Researcher: The target is a head decoration protein from Eubacteriales, possibly a single domain of it: MANLVEKREFTPKKFYAGEFPVVTDTGTAGKEIAQYDMIMSVTDSTSGAVTLEPATTAGIANVVGIAVNAAKAEEPVVYIMTGEVFADAVNIGAVDAAAAKAALRKLSIFLK

The starting binder is a nanobody of 123 residues: EVQLVESGGGLVQPGGSLRLSCAASGFDIEDDVMSWVRQAPGKGLEWIGVIATGDATAYNPSLKSLVTISRDNSKNTLYLQMNSLRAEDTATYYCARFDIFLVRFLPDLFDIWGQGTTVTVSS

Predicted complex (target, then binder):
Amino acid sequence: MANLVEKREFTPKKFYAGEFPVVTDTGTAGKEIAQYDMIMSVTDSTSGAVTLEPATTAGIANVVGIAVNAAKAEEPVVYIMTGEVFADAVNIGAVDAAAAKAALRKLSIFLK
Amino acid sequence: EVQLVESGGGLVQPGGSLRLSCAASGFDIEDDVMSWVRQAPGKGLEWIGVIATGDATAYNPSLKSLVTISRDNSKNTLYLQMNSLRAEDTATYYCARFDIFLVRFLPDLFDIWGQGTTVTVSS
């Protein structure tokens, strides 16, 4: 049966590392997000709107999960809230690796 | 075999409302992240919004006041309610299943697409 989206035949880098249940949520990108970025929620001080951005050290307490899709500003983002994932697949930016692991573990995202 | 079939498109006057349907077969939409996407003539794809497991939704901010995504799991059907339609909302509307395992960029966000249903907003 024909699909509108071209399927890829090559094997991309693995992200999911185990059988821990994956729970997803969604939000709106506040700025560009790359696939598998660790992401944080950001509340606009003027409008009160909540958006998602790549996590920073300053925002570590607001980490909400890992983005499954890349997004430009204002595009929807789907992210995992829970799961077992390979550490080398997750983009943590400038955040310290131990701090990122601790923040994700509190969510029930386990880096392997 | 998995399929998505959109319906409910047609001609509507400016200011009107329309509800599009997307009938799914071969999988249960309750278990998946589903989305609506549109493409105006001669334009690129525009993501309208998404409904996650547990029915949380997020929308393109430019369309948020005009659209509502819902689903009826007993009918395995996804819906797009559109209100206050304008000429610029003329497009082909697609429903699609988000592939949480092999996601890249639009249009590669989705592993399954419907054939689309055309909405024309004109007096």
């Amino acid at each position: 049966m024909a699909n509108l989206v071209e399927k890829r035949e090559f094997t991309p880098k693995k992200f999911y590392a185990g059988e821990f249940p994956v729970v997803t949520d969604t939000g709106t990108a506040g700025k560009e997000i790359a696939q598998y970025d660790m992401i944080m929620s950001v509340t606009d001080s003027t409008s009160g709107a909540v958006t998602l951005e790549p996590a920073t050290t300053a925002g570590i307490a607001n980490v909400v999960g890992i983005a499954v899709n890349a997004a430009k500003a204002e595009e929807p983002v789907v992210y995992i809230m829970t799961g077992e994932v390979f550490a080398d697949a997750v983009n943590i930016g400038a955040v310290d690796a131990a701090a990122a692991k601790a923040a994700l573990r509190k969510l029930s995202i386990f880096l392997k | 075999e998995v399929q998505l079939v959109e319906s409910g498109g047609g001609l509507v006057q400016p200011g009107g409302s329309l509800r599009l349907s997307c009938a799914a077969s071969g999988f249960d939409i309750e278990d998946d992240v589903m989305s609506w996407v549109r493409q105006a003539p001669g334009k690129g794809l525009e993501w309208i919004g998404v409904i996650a497991t547990g029915d949380a939704t997020a929308y393109n901010p430019s369309l948020k006041s005009l659209v509502t995504i819902s689903r009826d799991n007993s009918k395995n059907t996804l819906y797009l309610q559109m209100n206050s339609l304008r000429a610029e909302d003329t497009a082909t509307y697609y429903c699609a299943r988000f592939d949480i395992f092999l996601v890249r960029f639009l249009p590669d966000l989705f592993d399954i697409w419907g054939q689309g249903t055309t909405v024309t907003v004109s007096s």

Which part of the target are we looking at?

Modeller: Mostly a surface of strands, including target residues V23 to T28, Y36, E74 to P76, V78 and M81, with loops contributing K13 to Y16, V22, Q35, V68 and N69. Nothing here is measured; every structure and outcome is predicted. Numbering is sequential along each chain, without an antibody scheme.

Researcher: Suppose someone makes the swap Y59G in the binder's CDR2. Would that be a predicted upgrade for binding?

Modeller: The starting design has no reliable placement on the target, so Y59 has no contacts I can name. The swap is more of a wash. Removing the ring leaves the placement just as uncertain, and the start remains the best design so far.

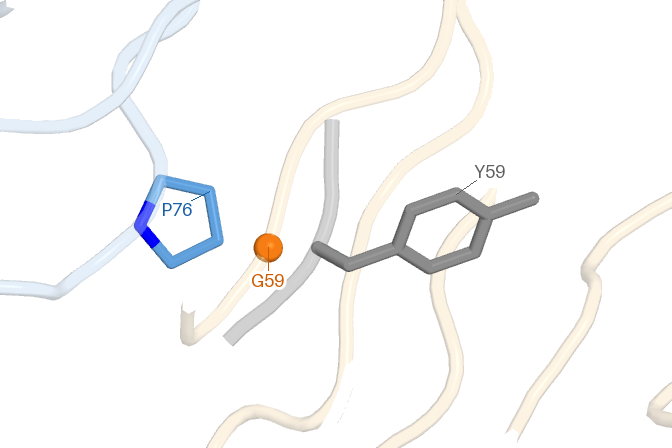
Binder swap Y59G with target P76, showing the old side chain in gray, the new in orange and the target in blue. In every panel, a dashed line is a polar contact in that particular model; the description keeps to bonds found in a majority of the models.

Researcher: Are F98N and I100V together, in CDR3, expected to enhance or reduce affinity?

Modeller: They are expected to reduce it, and are not kept. Both remove hydrophobic surface, which may matter, but neither design gives dependable contacts to test that idea.

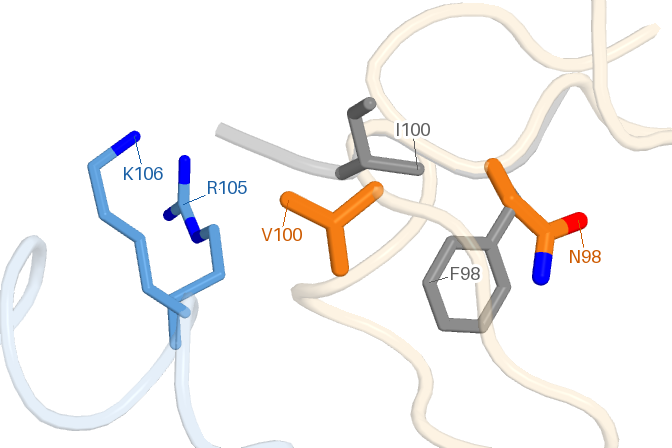
I100V and F98N with target R105 and K106, the old binder overlaid on the new pose.

Researcher: True or false: I100V, F105L and L106Y, all in CDR3, strengthen predicted binding.

Modeller: False; predicted binding gets weaker, so we stay with the start. The binder still finds no definite position, and I cannot separate the three effects.

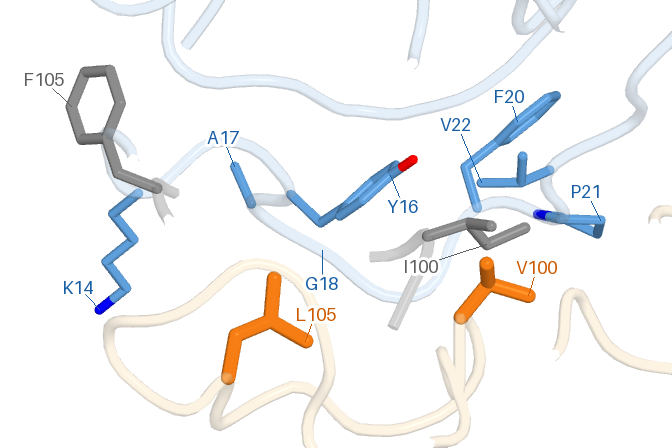
I100V and F105L with target K14, Y16, F20 and V22, the old binder overlaid on the new pose.

Researcher: Predict the consequence of V50H and Y59S, in CDR2, for target engagement.

Modeller: Engagement is predicted to weaken, and both are dropped. Histidine is larger and more polar than valine, while serine lacks tyrosine's ring, but there are no trustworthy contacts to explain the result.

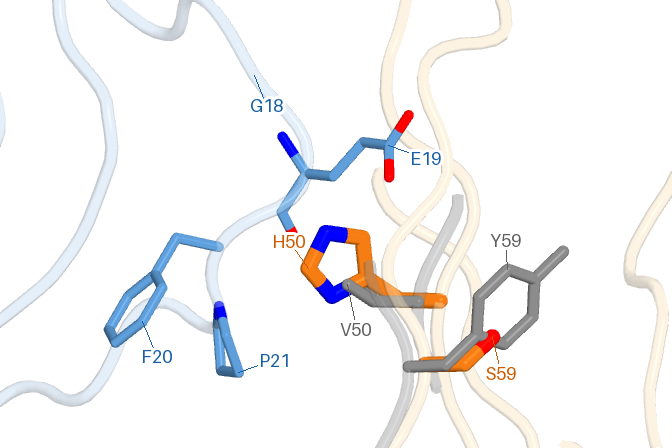
V50H and Y59S with target G18 to P21, the old binder overlaid on the new pose.

Researcher: Rate A56E, in CDR2: helps, hurts, or neutral?

Modeller: Neutral, in the prediction. A longer, negatively charged side chain leaves the docking unresolved, and the start stands.

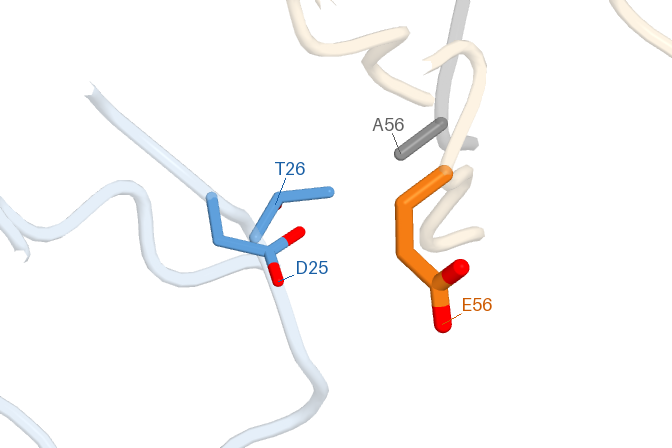
A56E with target D25 and T26.

Researcher: Suppose someone swaps in F98Y, in CDR3. Is that an upgrade?

Modeller: No, a predicted downgrade, so F98 stays. Only a hydroxyl is added. This position may prefer a nonpolar side chain, which would also fit the design containing F98N, though no settled pose backs that up.

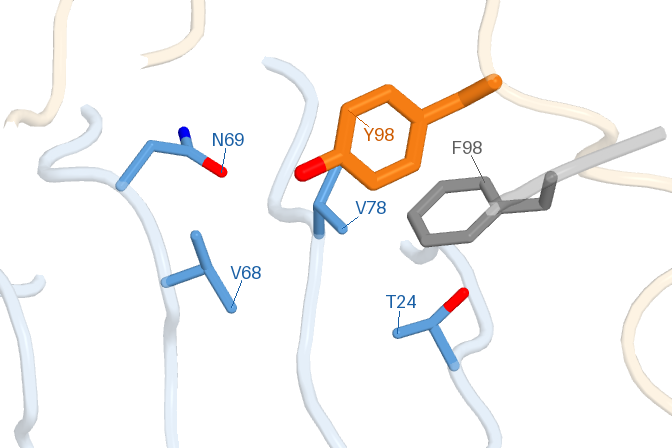
F98Y with target T24, V68, N69 and V78.

Researcher: Should the CDR3 pair I100F and F110S be affinity-enhancing or affinity-reducing?

Modeller: It is expected to be reducing, and is set aside. One position gains an aromatic ring and another loses one; with the placement uncertain, either could be responsible.

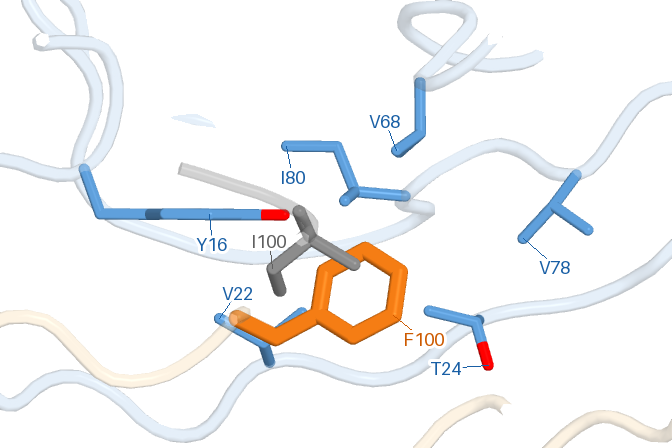
I100F with target Y16, V22, T24, V68, V78 and I80, the old binder overlaid on the new pose.

Researcher: True or false: R104L with F105L, in CDR3, strengthens binding.

Modeller: False; modelled binding is weaker than for the start, which we keep. Leucines replace a positive charge and a ring, and no clear interface emerges to say why that hurts.

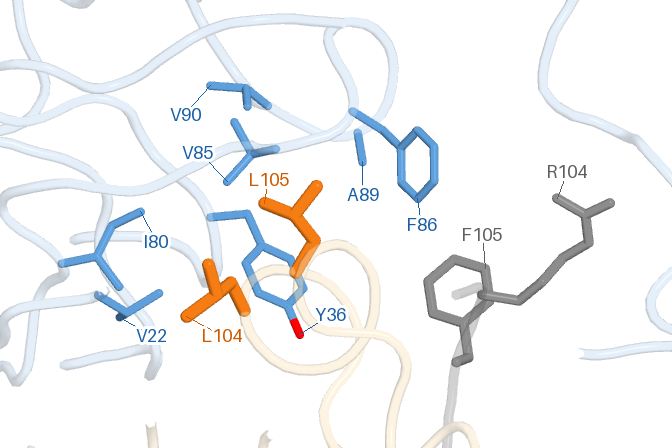
F105L and R104L with target V22, Y36, I80 and F86, the old binder overlaid on the new pose.

Researcher: What do you predict for engagement with G54R and A56N in CDR2, plus I100V in CDR3?

Modeller: Stronger engagement is predicted, making this the best design so far, and the binder now has a defined pose. Its R54 rests against target M81, N56 hydrogen-bonds to target D25, and V100 packs against target V68. An amide donor plausibly suits that aspartate better than the glutamate tried earlier, but no one swap can take the credit. All three carry forward.

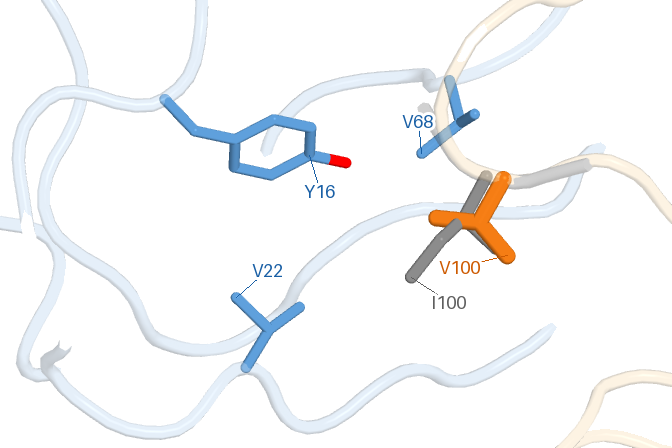
I100V with target Y16, V22 and V68.

Researcher: Rate A52Q, R54F and T57H together, all in CDR2.

Modeller: Beforehand, A52 lies against target D25 and T26, R54 meets target M81, and T57 grazes target T26. The set is predicted to hurt badly and is discarded. The defined pose disappears. Glutamine may crowd a close contact, and phenylalanine removes a positive charge from a loop facing an aspartate.

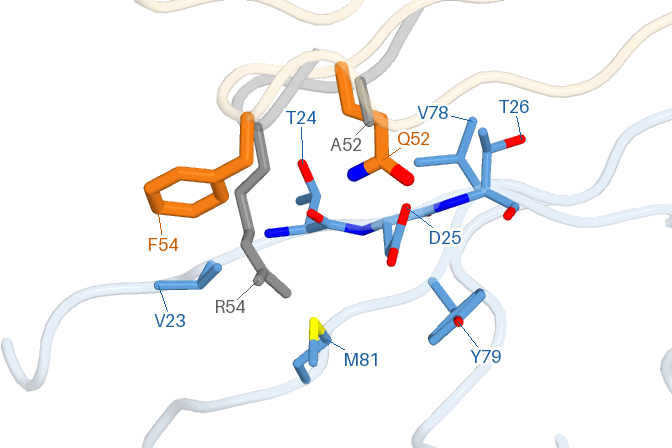
A52Q and R54F with target V23 to T26 and M81, the variant overlaid on the earlier pose.

Researcher: Suppose we take R54Y and A58M in CDR2, with F105S in CDR3. Would binding be upgraded?

Modeller: R54 touches target M81, A58 sits against target G27 and P76, and F105 has no consistent partner. This is a large predicted downgrade, so none is kept. The binder can no longer be placed reliably. Methionine may be too long for alanine's space, though losing the arginine could also matter.

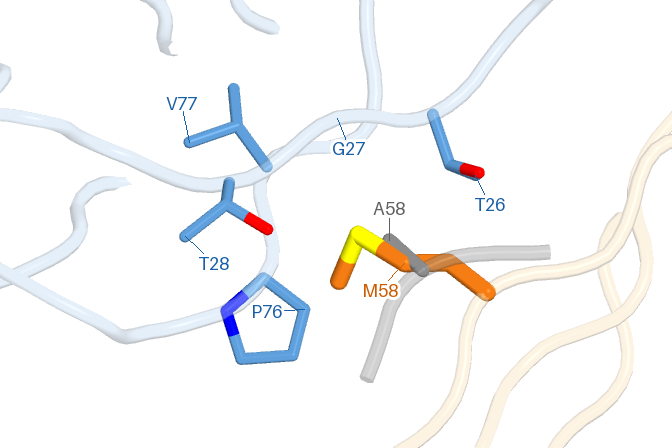
A58M with target T26, G27, T28, P76 and V77.

Researcher: Are V50H and T57N in CDR2, with V100Y in CDR3, expected to raise or lower affinity?

Modeller: V50 packs against target T26, which T57 only brushes, and V100 meets target V68. Affinity is expected to fall sharply, and the set is dropped. The docking becomes uncertain, perhaps because rings do not fit where the two compact valines sit.

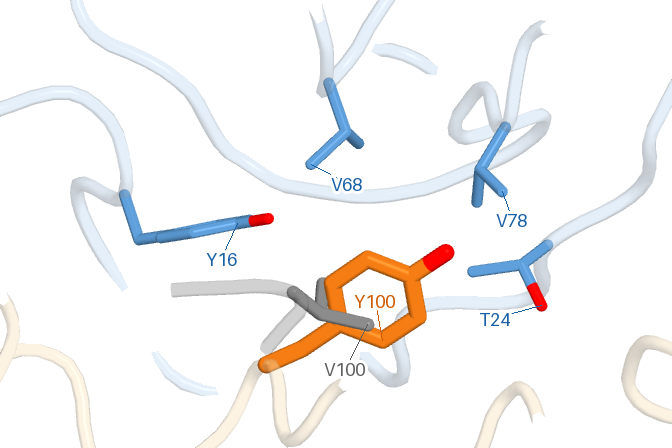
V100Y with target Y16, T24, V68 and V78, the variant overlaid on the earlier pose.

Researcher: True or false: V33L in CDR1 with L106Y in CDR3 strengthens binding.

Modeller: V33 contacts target V78, while L106 makes no lasting contact. False; predicted binding weakens, and the best design so far is unchanged. Both side chains grow, but the variant has no dependable pose from which to read a cause.

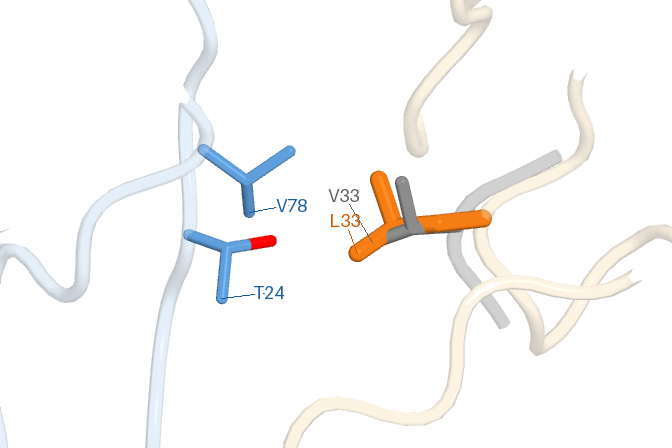
V33L with target T24 and V78.

Researcher: Predict what A52S alone, in CDR2, does to engagement.

Modeller: A52 lies against target D25 and T26. Predicted engagement is far stronger, and this becomes the best design so far. Serine keeps both contacts and adds a hydrogen bond to D25. It probably supplies a donor while staying small enough to fit, as glutamine may not. Elsewhere, binder framework residues W47 and P61 gain contacts with target N69 and E75, respectively. Binder V103 loses its backbone hydrogen bond to target Q35 and its packing against target V68 and N69.

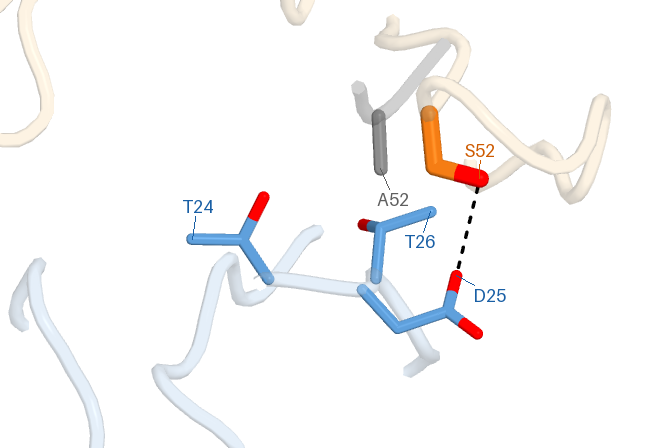
A52S with target T24, D25 and T26.

Researcher: Do A58L and Y59H in CDR2, with V100I in CDR3, help, hurt, or make no difference?

Modeller: A58 sits against target G27 and P76, and Y59 skims target E74 and P76. V100 packs against target T24 and makes a backbone hydrogen bond to target Y16. The swaps are predicted to hurt greatly and are not kept.

L58 retains alanine's partners, H59 has no stable contact, and I100 keeps the hydrogen bond but loses T24. The pose shifts, separating binder W47, S52 and P61 from target N69, T26 and E75, respectively. Extra bulk at 58 or 100 may be pushing the binder out of position.

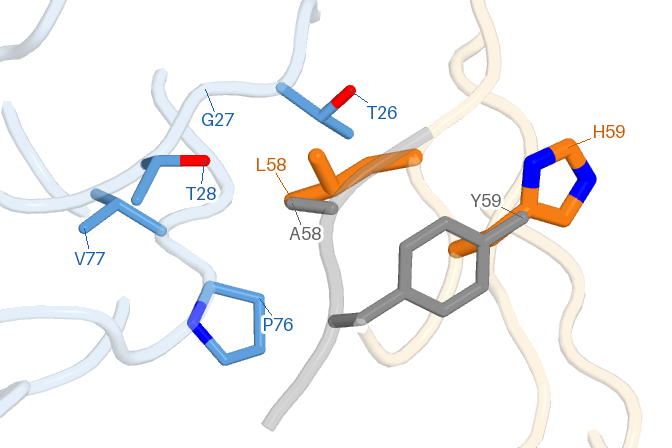
A58L and Y59H with target T26, G27, T28, P76 and V77.

Researcher: Suppose R104D and L106Y go into CDR3. Would that be an upgrade?

Modeller: R104 only grazes target P12, and L106 has no regular partner. Yes, a predicted upgrade, and both join the best design so far. D104 lightly touches target K13, K14, F15 and Y36. Y106 packs against target N69 and hydrogen-bonds to the backbone of target A70, while binder V103 gains contact with target Y36 and V68.

A negative charge may suit the nearby lysines better than arginine does. L106Y also appears in two earlier designs that fared worse, so any benefit from it may depend on its company.

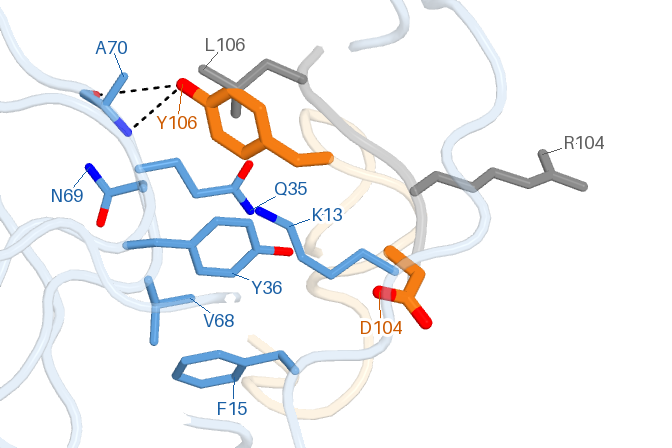
R104D and L106Y with target K13, F15, Y36, N69 and A70.

Researcher: Is T53V, in CDR2, expected to enhance or reduce affinity?

Modeller: T53 makes only glancing contact with target T24. The swap is expected to reduce affinity, so threonine stays. Valine touches T24 just as lightly, but the pose moves and binder V103 loses target Y36. The two side chains have similar shapes, so the hydroxyl may help position the loop, although the direct contacts do not show how.

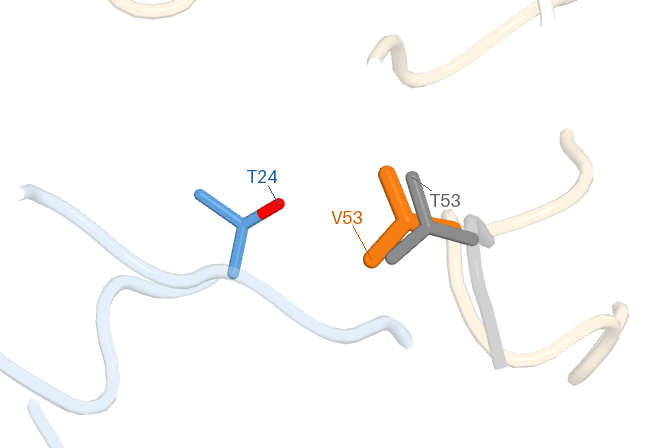
T53V with target T24.

Researcher: True or false: V50Y, in CDR2, strengthens binding.

Modeller: V50 packs against target T26. False; predicted binding is far weaker, and valine is retained. The binder loses its defined placement. Together with the two designs containing V50H, this suggests there is too little room for a ring.

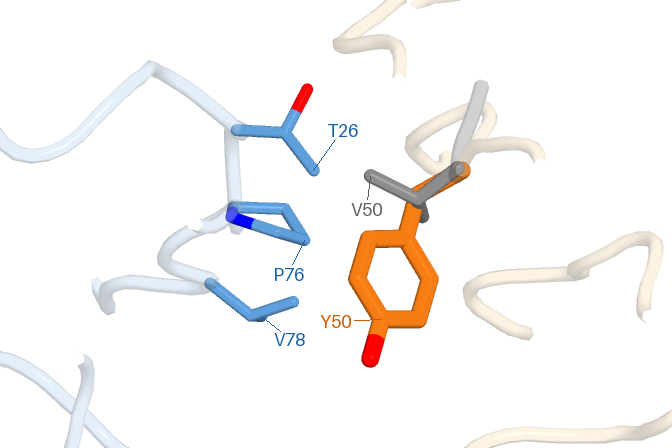
V50Y with target T26, P76 and V78.

Researcher: Predict the consequence for engagement of V33L in CDR1 with P107G in CDR3.

Modeller: Here V33 just brushes target T24 and V78, and P107 scarcely reaches target E6. Engagement is predicted to strengthen, and both swaps are kept. L33 packs against V78, while G107 has no persistent contact. Binder R54 gains a hydrogen bond to the backbone of target T24, and D104 now packs against target Y16. Binder S52 and V103 lose their packing against target T26 and Y36, respectively.

Leucine may bridge a small gap while glycine lets CDR3 relax. V33L fared worse alongside L106Y in an earlier background, so it cannot be credited alone.

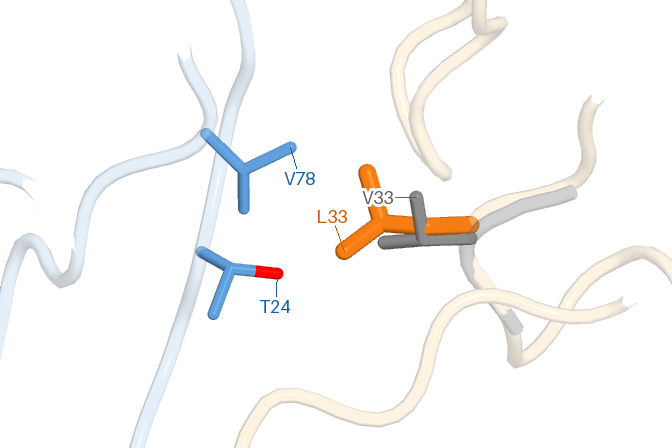
V33L with target T24 and V78.

Researcher: Which design is the best overall?

Modeller: That one, carrying V33L, A52S, G54R, A56N, I100V, R104D, L106Y and P107G. It has a confidently modelled interface and is predicted to bind far better than the start: EVQLVESGGGLVQPGGSLRLSCAASGFDIEDDLMSWVRQAPGKGLEWIGVISTRDNTAYNPSLKSLVTISRDNSKNTLYLQMNSLRAEDTATYYCARFDVFLVDFYGDLFDIWGQGTTVTVSS

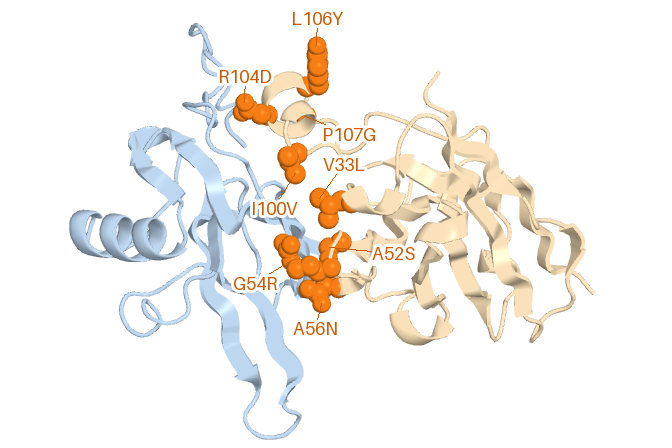
The whole final complex, with the target pale blue, the binder pale orange and side chains that differ from the start as orange spheres.

Researcher: What does this target want from a binder?

Modeller: The predictions favor hydrogen-bond donors and a positive charge around target D25. Binder S52 and N56 hydrogen-bond to it, and R54 forms a salt bridge with it while bonding to the backbone of target T24. Of all the retained swaps, only A52S shows its benefit in isolation.

They also favor hydrophobic side chains over target V68 and V78, supplied by binder L33, F98, V100 and V103. Target Y16 takes a backbone hydrogen bond from binder V100 and packs against binder F101 and D104, with that aspartate also hydrogen-bonding to target Y36. Compact residues appear to suit the strands, with binder V50 on target T26 and A58 on target G27 and P76. The framework contributes too: W47 meets target N69 and P76, and P61 meets target E74 and E75.

The single swaps argue against tyrosine at binder position 50, valine at 53 and, in the starting background, tyrosine at 98. Less certainly, because those swaps come in groups, the predictions favor nothing larger than serine at 52, alanine at 58 or valine at 100.